The target is a DUF3024 domain-containing protein: MSISEIEQYRLEKAVRALCCSRNQNTPVEQGKLQYEIYTGGVIFSELDFLLDSSHCNSDNPIAKLEYDKRDEHWMLYVAQHDPEEPGVQTWLPYPNLSKQETFDPLLEILEEDPQHMFW

The starting binder: SRLSREPEELRVGERYEVRDPRGNRVTVKRRRDYIRIRYNVDERLLAALLLPDGRAVLLGSPKPSIERRPARNAEEAFELLVRYVEAQ

Folding the sequences together gives this model.
């Protein structure tokens, strides 16, 4: 089943709060967090602040939080990019902690990142 | 080197992505206090954090370790990841 409008509103509110808090507390050299929300999910991206970026893409997805209608669970994914095809990525489950019945614990995992997959 | 670049030459916040000789995807990122090497083999994600004191911490699936191991540079830290994967 798809998520309700109330759950979608809760998601957007929680995501906005997380990004605002992180951006206030993150040193500028580590980049700013942005998000793109859609029905049943959100993609988080990190903005690069490096002036010389021959080694990096300018704006890069890093995480996806998505409701799986088939299995009725939320999933947290890590972005894996193809160095030979800019803009193409694979989404891989966060190690050991990727599936939950609600999104709230997964947002806590995204923020804490106990296995350093994002930050 | 298998990392194809000098990870220690990265500026803080800088990152790059490469494939190792077997085609596995590797992401290297410089942070203020460590270099993170993220390694994707099959459906597994692992990481090594190279610390400034010449040690590395291995993380990821299935058995994250908190015990630090000697690694003098990013190439040695990556070798620990490779050996861990091969031992699984």
């Amino acid at each position: 089943m798809s998520i309700s409008e109330i759950e979608q509103y809760r998601l957007e509110k929680a995501v906005r709060a997380l990004c605002c808090s992180r951006n206030q507390n993150t040193p500028v050299e580590q980049g700013k967090l942005q998000y793109e929300i859609y029905t049943g999910g959100v993609i988080f991206s990190e903005l690069d602040f490096l002036l010389d970026s021959s080694h990096c893409n300018s704006d890069n997805p890093i995480a996806k939080l998505e409701y799986d209608k088939r299995d009725e669970h939320w999933m947290l994914y890590v972005a894996q990019h193809d160095p030979e095809e800019p803009g193409v990525q694979t989404w891989l489950p966060y190690p050991n902690l990727s599936k939950q019945e609600t999104f709230d614990p997964l947002l806590e995992i995204l923020e804490e990142d106990p296995q350093h997959m994002f930050w | 080197s298998r990392l194809s670049r000098e990870p220690e030459e990265l500026r803080v916040g800088e990152r790059y992505e490469v494939r190792d000789p077997r085609g596995n995807r590797v992401t290297v990122k410089r942070r203020r206090d460590y270099i993170r090497i993220r390694y994707n083999v099959d459906e597994r994600l692992l990481a090594a954090l190279l610390l400034p004191d010449g040690r590395a911490v291995l993380l990821g699936s299935p058995k994250p370790s908190i015990e630090r191991r000697p690694a003098r540079n990013a190439e040695e830290a990556f070798e620990l990841l490779v050996r861990y994967v091969e031992a699984q």

Nobody has measured binding here: every structure and outcome we discuss is a computed prediction.

## Mutant 1

We begin with glycine in place of the binder's Arg15 and valine in place of its Arg31. Arg15 forms a salt bridge with target Asp48 and rests against target Asn60. Arg31 hydrogen-bonds to target Gln30 and the Trp119 backbone. This variant is predicted to lose affinity, and no reliable complex emerges. Lost polar contacts may be responsible, but we cannot separate the swaps.

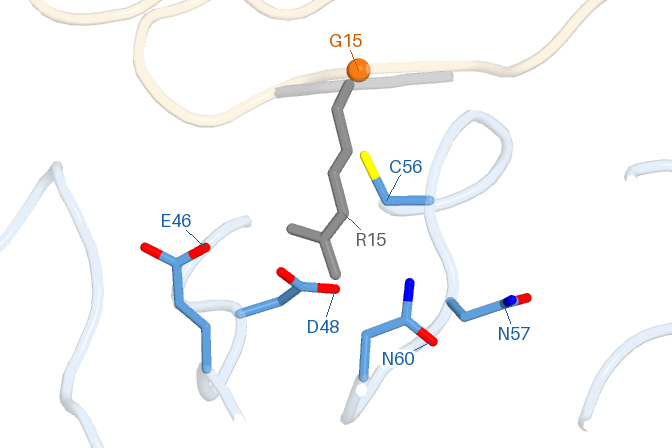
Glycine in place of Arg15, overlaid on the earlier pose near target Asp48 and Asn60, with the old side chain gray, the new residue orange and the target blue. Dashes in these pictures mark polar contacts in a single prediction; the discussion ignores those that don't recur across predictions.

## Mutant 2

Next come methionine in place of Ala47 and glutamine in place of Gly60. Ala47 grazes target Gln115 and Met117, while Gly60 makes backbone hydrogen bonds to target Asn96 and Gln115. Modelled with the target, this is seemingly a far weaker binder, with no settled position. Crowding by either larger side chain is a possible cause.

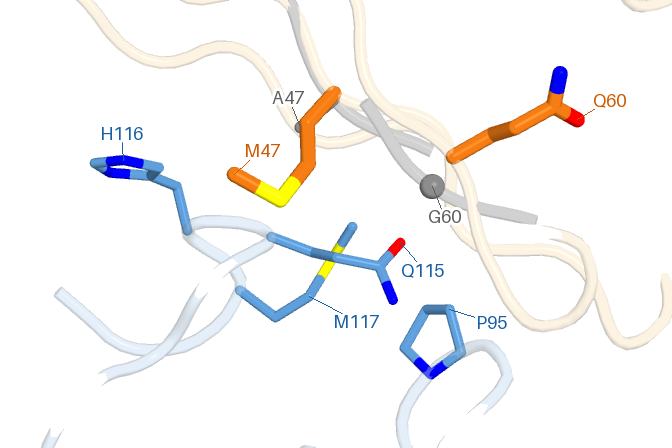
Methionine in place of Ala47 and glutamine in place of Gly60, overlaid near target Gln115 and Met117.

## Mutant 3

Now take methionine in place of Arg5, a loop residue with no lasting target contact. The predicted effect on affinity is severely detrimental. The binder cannot be placed with confidence, and the contacts do not tell us why.

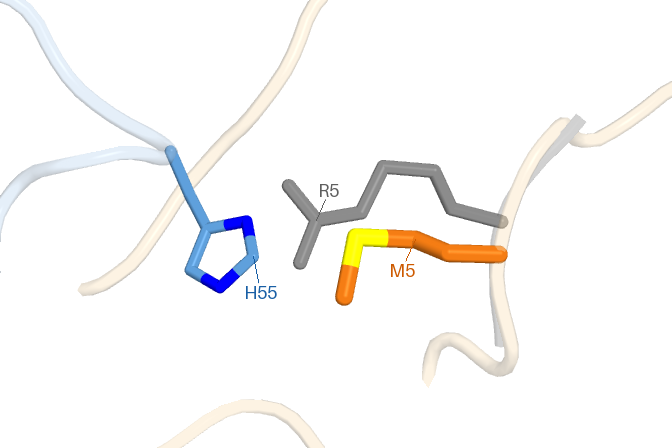
Methionine in place of Arg5, overlaid near target His55.

## Mutant 4

Here we have valine in place of Arg31 and tryptophan in place of Arg36. On the target, Arg31 reaches Gln30 and Trp119, and Arg36 hydrogen-bonds to the backbone of His116 and Met117. If both swaps are applied, binding is expected to fall sharply. No dependable pose remains, perhaps because neither replacement can offer backbone carbonyls several hydrogen bonds as arginine can.

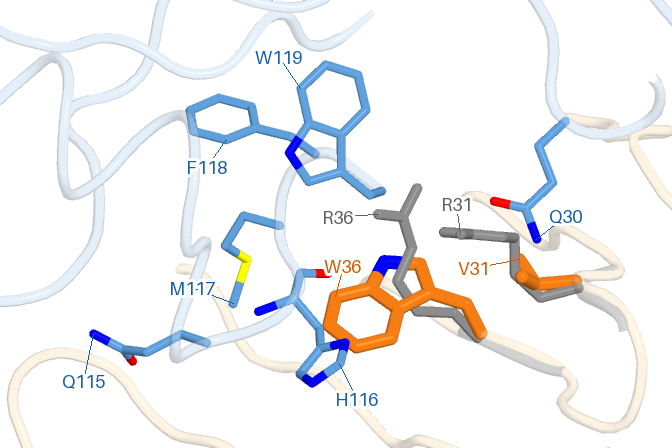
Valine in place of Arg31 and tryptophan in place of Arg36, overlaid near target His116, Met117 and Trp119.

## Mutant 5

Asparagine in place of Arg15 changes only the residue touching target Asp48 and Asn60. The variant is predicted to lose affinity, and its placement is uncertain. A short, neutral amide may suit this spot poorly, though that does not prove a salt bridge is required.

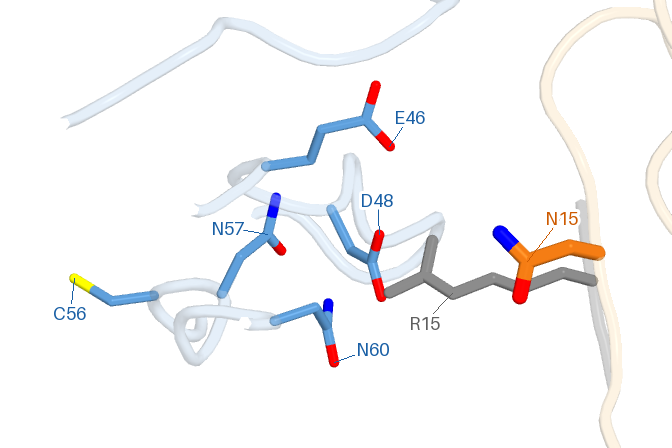
Asparagine in place of Arg15, near target Asp48 and Asn60.

## Mutant 6

Consider asparagine in place of Thr27, which sits on the binder's second strand and just brushes target Gln80. In the modelled complex, this is seemingly a stronger binder, and it becomes the incumbent, the design we build on. Asn27 makes no steady contact here. However, binder Asn40 gains a hydrogen bond to target Gln80, while binder Arg25 bonds to that residue's backbone and shifts its packing to target His81. The benefit may therefore come through the neighbours.

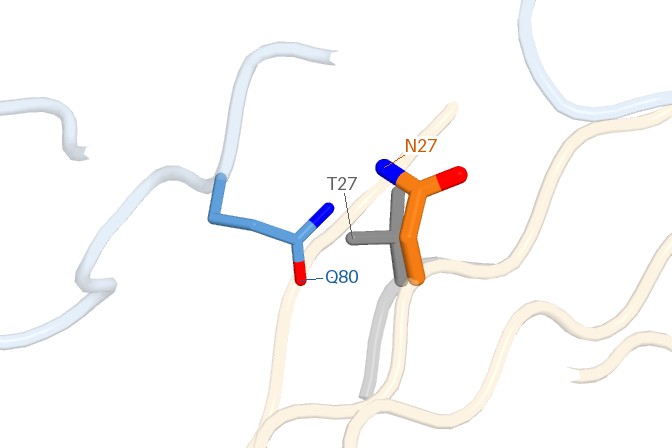
Asparagine in place of Thr27, beside target Gln80.

## Mutant 7

On the third strand, we have alanine in place of Asn40, which lies against target Gln80 and hydrogen-bonds to it. The predicted effect on affinity is beneficial, so this swap joins Asn27 in the incumbent. Ala40 keeps the packing, and binder Arg25 gains a salt bridge with target Asp82. Burying an amide means stripping away its water, and perhaps the old hydrogen bond does not repay that cost.

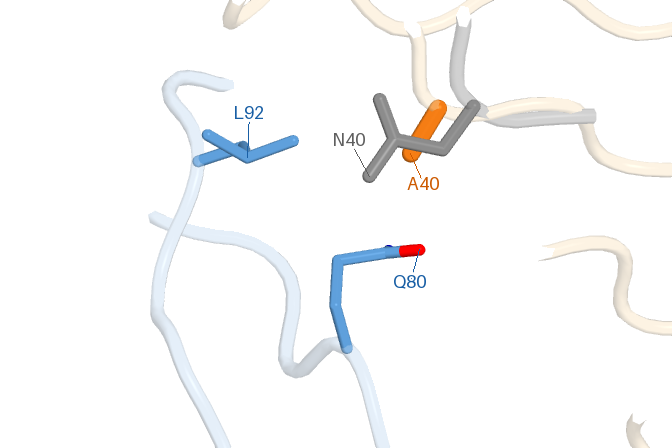
Alanine in place of Asn40, with target Gln80 and Leu92.

## Mutant 8

This mutant has aspartate in place of Arg36 and asparagine in place of Ser61. Arg36 bonds to the target backbone at His116 and Met117; Ser61, in a loop, leans on target Pro95. With both swaps applied, predicted binding goes down steeply, leaving no trustworthy pose. A negative charge facing carbonyl oxygens is a plausible culprit, although Asn61 may contribute.

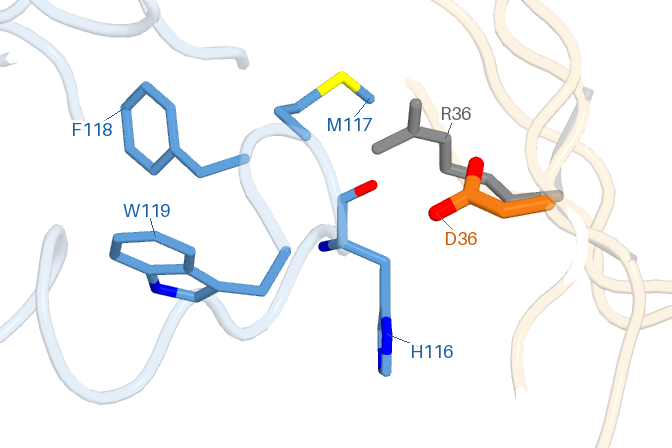
Aspartate in place of Arg36, overlaid near target His116 through Trp119.

## Mutant 9

Next is glycine in place of Glu43, a loop residue resting on target Leu92. The variant is expected to keep roughly the incumbent's affinity, and is not carried forward. Gly43 hardly reaches Leu92, and binder Gly60 loses its bond to target Asn96, which suggests that neither contact is decisive.

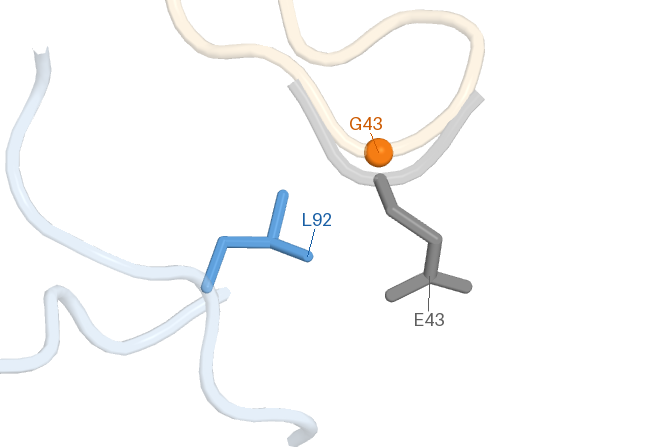
Glycine in place of Glu43, beside target Leu92.

## Mutant 10

Now we pair isoleucine in place of Val12 with glutamate in place of Gly60. In the incumbent, loop residue Val12 has no regular partner, and Gly60 bonds to target Asn96 and Gln115. As modelled, the variant seems a weaker binder. Ile12 skims target Glu29 and Gln30, while Glu60 loses both bonds and only grazes Gln115. Binder Ala40 and Ser61 also lose their packing, so the fit may loosen despite a few new contacts elsewhere.

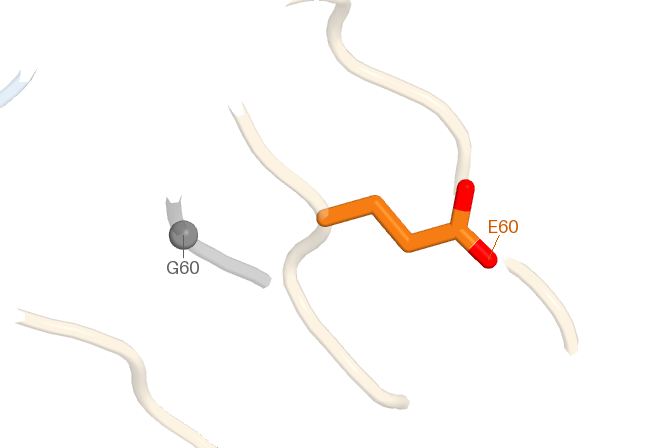
Glutamate in place of Gly60, with the old binder overlaid on the new pose and no target residue near enough to draw.

## Mutant 11

Take glutamine in place of Leu45 and aspartate in place of Gly60. From the fourth strand, Leu45 nestles among target Val78, Gln80, Leu92, Pro95 and Met117, while Gly60 bonds to target Asn96 and Gln115. The expected effect on affinity is strongly detrimental. We get no convincing complex. A polar amide probably suits that largely hydrophobic patch badly, but the aspartate could share the blame.

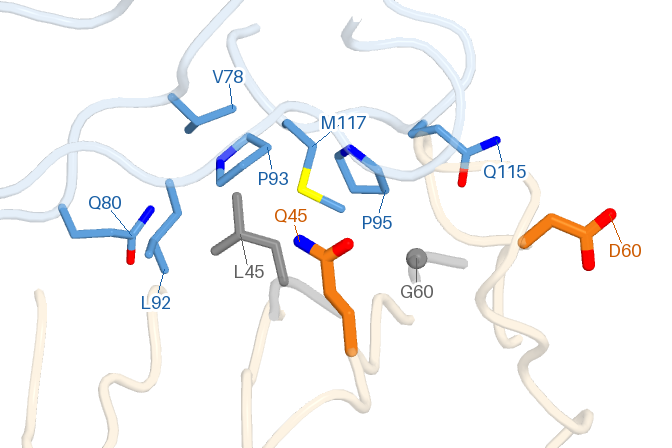
Glutamine in place of Leu45 and aspartate in place of Gly60, overlaid near target Val78, Leu92 and Gln115.

## Mutant 12

Here, leucine in place of Arg11 accompanies valine in place of Arg31. Loop residue Arg11 has no consistent contact; Arg31 lies against target Trp119 and bonds to its backbone. If we apply both, binding is predicted to drop a long way, and the pose is unresolved. All three mutants carrying Val31 fare worse, which implicates that swap, although it never appears alone.

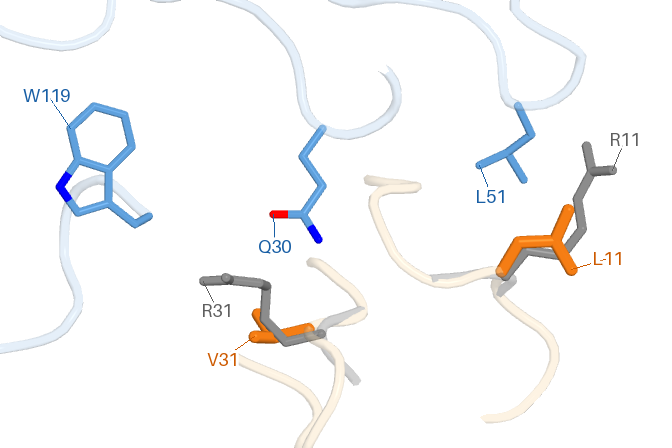
Leucine in place of Arg11 and valine in place of Arg31, overlaid near target Gln30, Leu51 and Trp119.

## Mutant 13

On the first strand comes phenylalanine in place of Glu14, which has no stable target contact in the incumbent. This variant is predicted to retain about the same affinity, so the incumbent stays. The ring finds no partner either, which probably explains why so little changes.

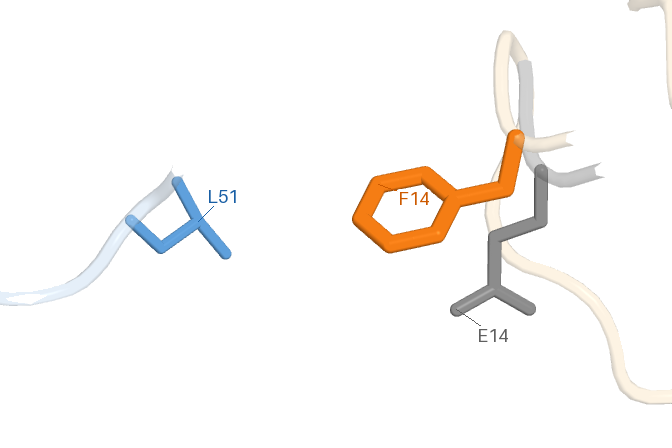
Phenylalanine in place of Glu14, near target Leu51.

## Mutant 14

Next door, we have histidine in place of Arg15, the salt-bridge partner of target Asp48. Modelled in complex, this seems about as good a binder, and the incumbent stands. His15 only brushes target Asn60, so the bridge looks dispensable here. The contacts do not explain why histidine passes where asparagine does not, and remember that the incumbent has changed in between.

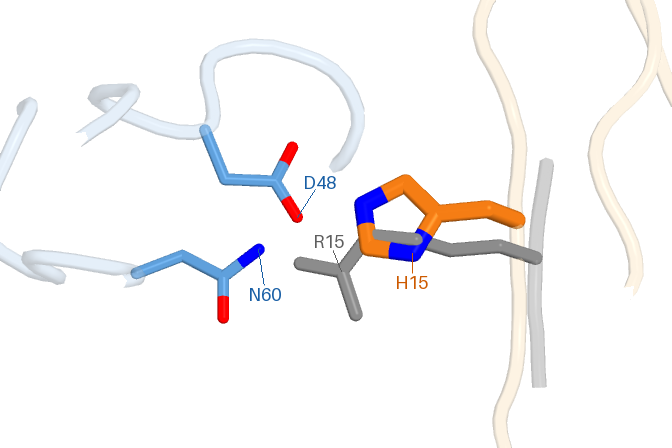
Histidine in place of Arg15, with target Asp48 and Asn60.

## Mutant 15

Now asparagine goes in place of both Arg38 and Gly60. Arg38, on the third strand, bonds to the target backbone at Ala79 and Met117; Gly60 bonds to target Asn96 and Gln115. The computed effect on affinity is heavily detrimental. The binder shifts, its Asn38 bonding to the backbone of target Glu29 and its Asn60 holding nothing steadily. Together, the swaps may remove anchors that align the two proteins.

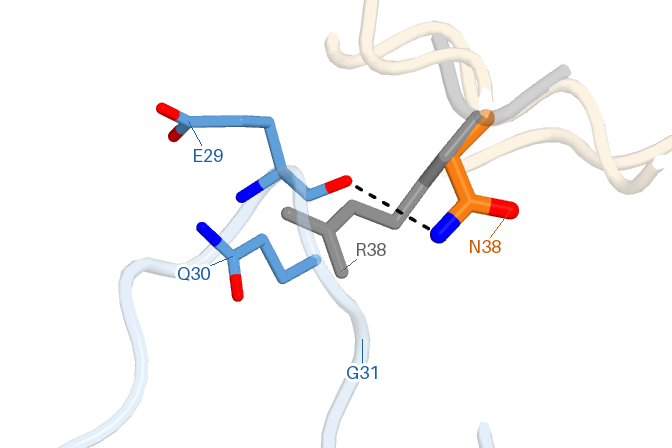
Asparagine in place of Arg38, with the old binder overlaid on the new pose, near target Glu29, Gln30 and Gly31.

## Mutant 16

What about proline in place of Arg25? This arginine hydrogen-bonds to target Thr90 and the Gln80 backbone, touches target His81 and pairs with target Asp82. If the swap is applied, binding is expected to stay about flat, and we keep the incumbent. Pro25 simply sits against Gln80. Apparently, a residue with many contacts can still be replaceable.

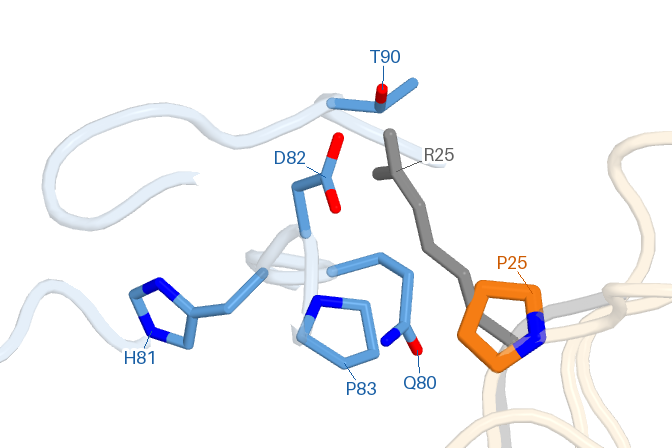
Proline in place of Arg25, near target Gln80, Asp82 and Thr90.

## Mutant 17

This mutant carries alanine in place of Glu17 and phenylalanine in place of Leu59. Glu17, on the first strand, touches target His81 and Pro83; Leu59, on the fifth, touches target Gln115 and His116. The variant is predicted to gain affinity, and both swaps enter the incumbent.

Each new residue keeps the old partners. Binder Arg19 gains a salt bridge with target Glu84, while binder Tyr34 lets go of target His116. Removing a negative charge near an acidic loop may help, as may an aromatic ring against histidine, but we cannot credit either alone.

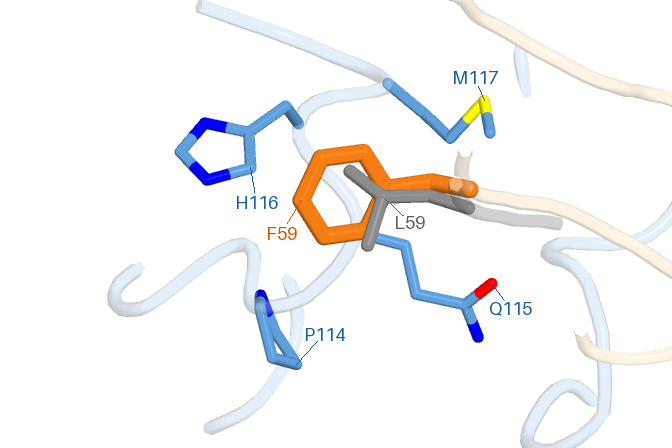
Phenylalanine in place of Leu59, beside target Gln115 and His116.

## Mutant 18

Next are threonine in place of Asn27 and arginine in place of Gly60. By now, Asn27 contacts target Gln80 and His81 and bonds to the His81 backbone; Gly60 still bonds to target Asn96 and Gln115. The modelled variant appears a much weaker binder, without a credible pose. Undoing a helpful swap probably costs something, and the long arginine may add to that.

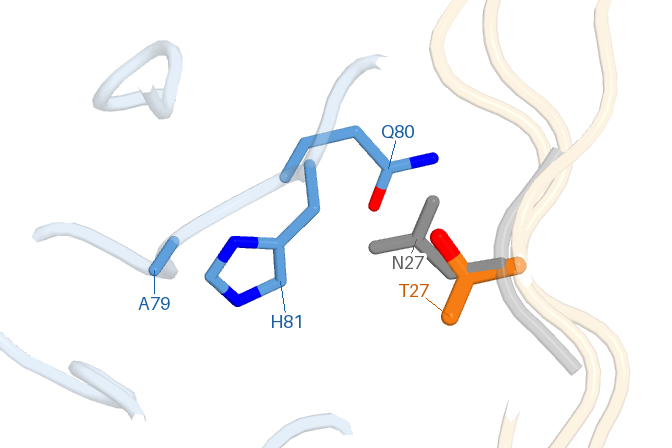
Threonine in place of Asn27, overlaid near target Ala79, Gln80 and His81.

## Mutant 19

Here is isoleucine in place of Gly60, the partner of target Asn96 and Gln115, as a single swap. Essentially no effect on affinity is expected, and the incumbent remains. Ile60 loses the backbone bonds and scarcely meets Gln115, but binder Arg31 gains bonds to target Glu46 and the Phe118 backbone, which may compensate. So glycine is not indispensable, and we cannot pin the paired mutants' losses simply on its removal.

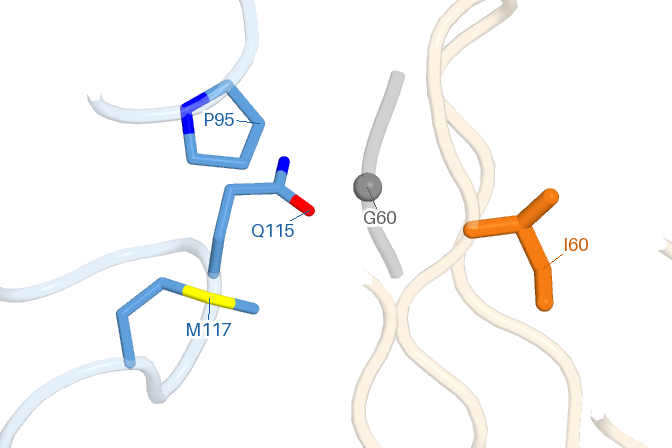
Isoleucine in place of Gly60, near target Pro95, Gln115 and Met117.

## What the predictions favor

The best design is mutant 17, predicted to bind far better than the start: SRLSREPEELRVGERYAVRDPRGNRVNVKRRRDYIRIRYAVDERLLAALLLPDGRAVLFGSPKPSIERRPARNAEEAFELLVRYVEAQ

It has alanine in place of Glu17, asparagine in place of Thr27, alanine in place of Asn40 and phenylalanine in place of Leu59.

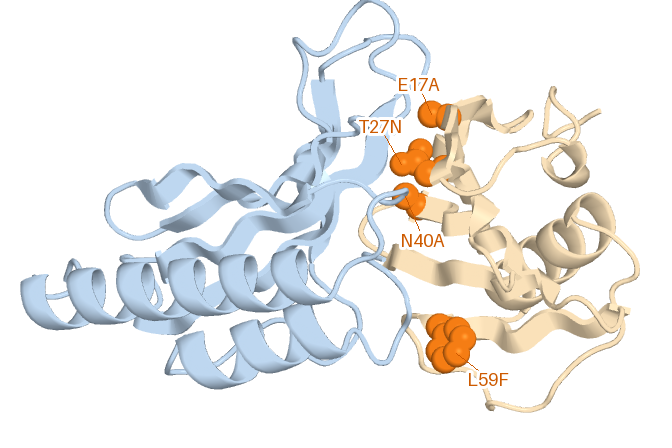
The final complex, with the target pale blue, the binder pale orange and the changed side chains as orange spheres.

Around target Gln80 and His81, the predictions favor asparagine at binder position 27 and a small alanine at 40, each supported by a single swap. Binder Ala17 and Phe59 are favored as a pair. Less directly, the double mutants point to arginines at 31, 36 and 38 to hydrogen-bond with the target's backbone, chiefly from His116 to Trp119, and to a hydrophobic residue at 45 against target Val78 and Leu92.

Binder positions 14, 15, 25, 43 and 60 each tolerate one tested swap, without predicted gain. Avoid methionine at 5 and asparagine at 15, and treat glycine as the cautious choice at 60. Be wary, too, of replacing those three arginines or making position 45 polar.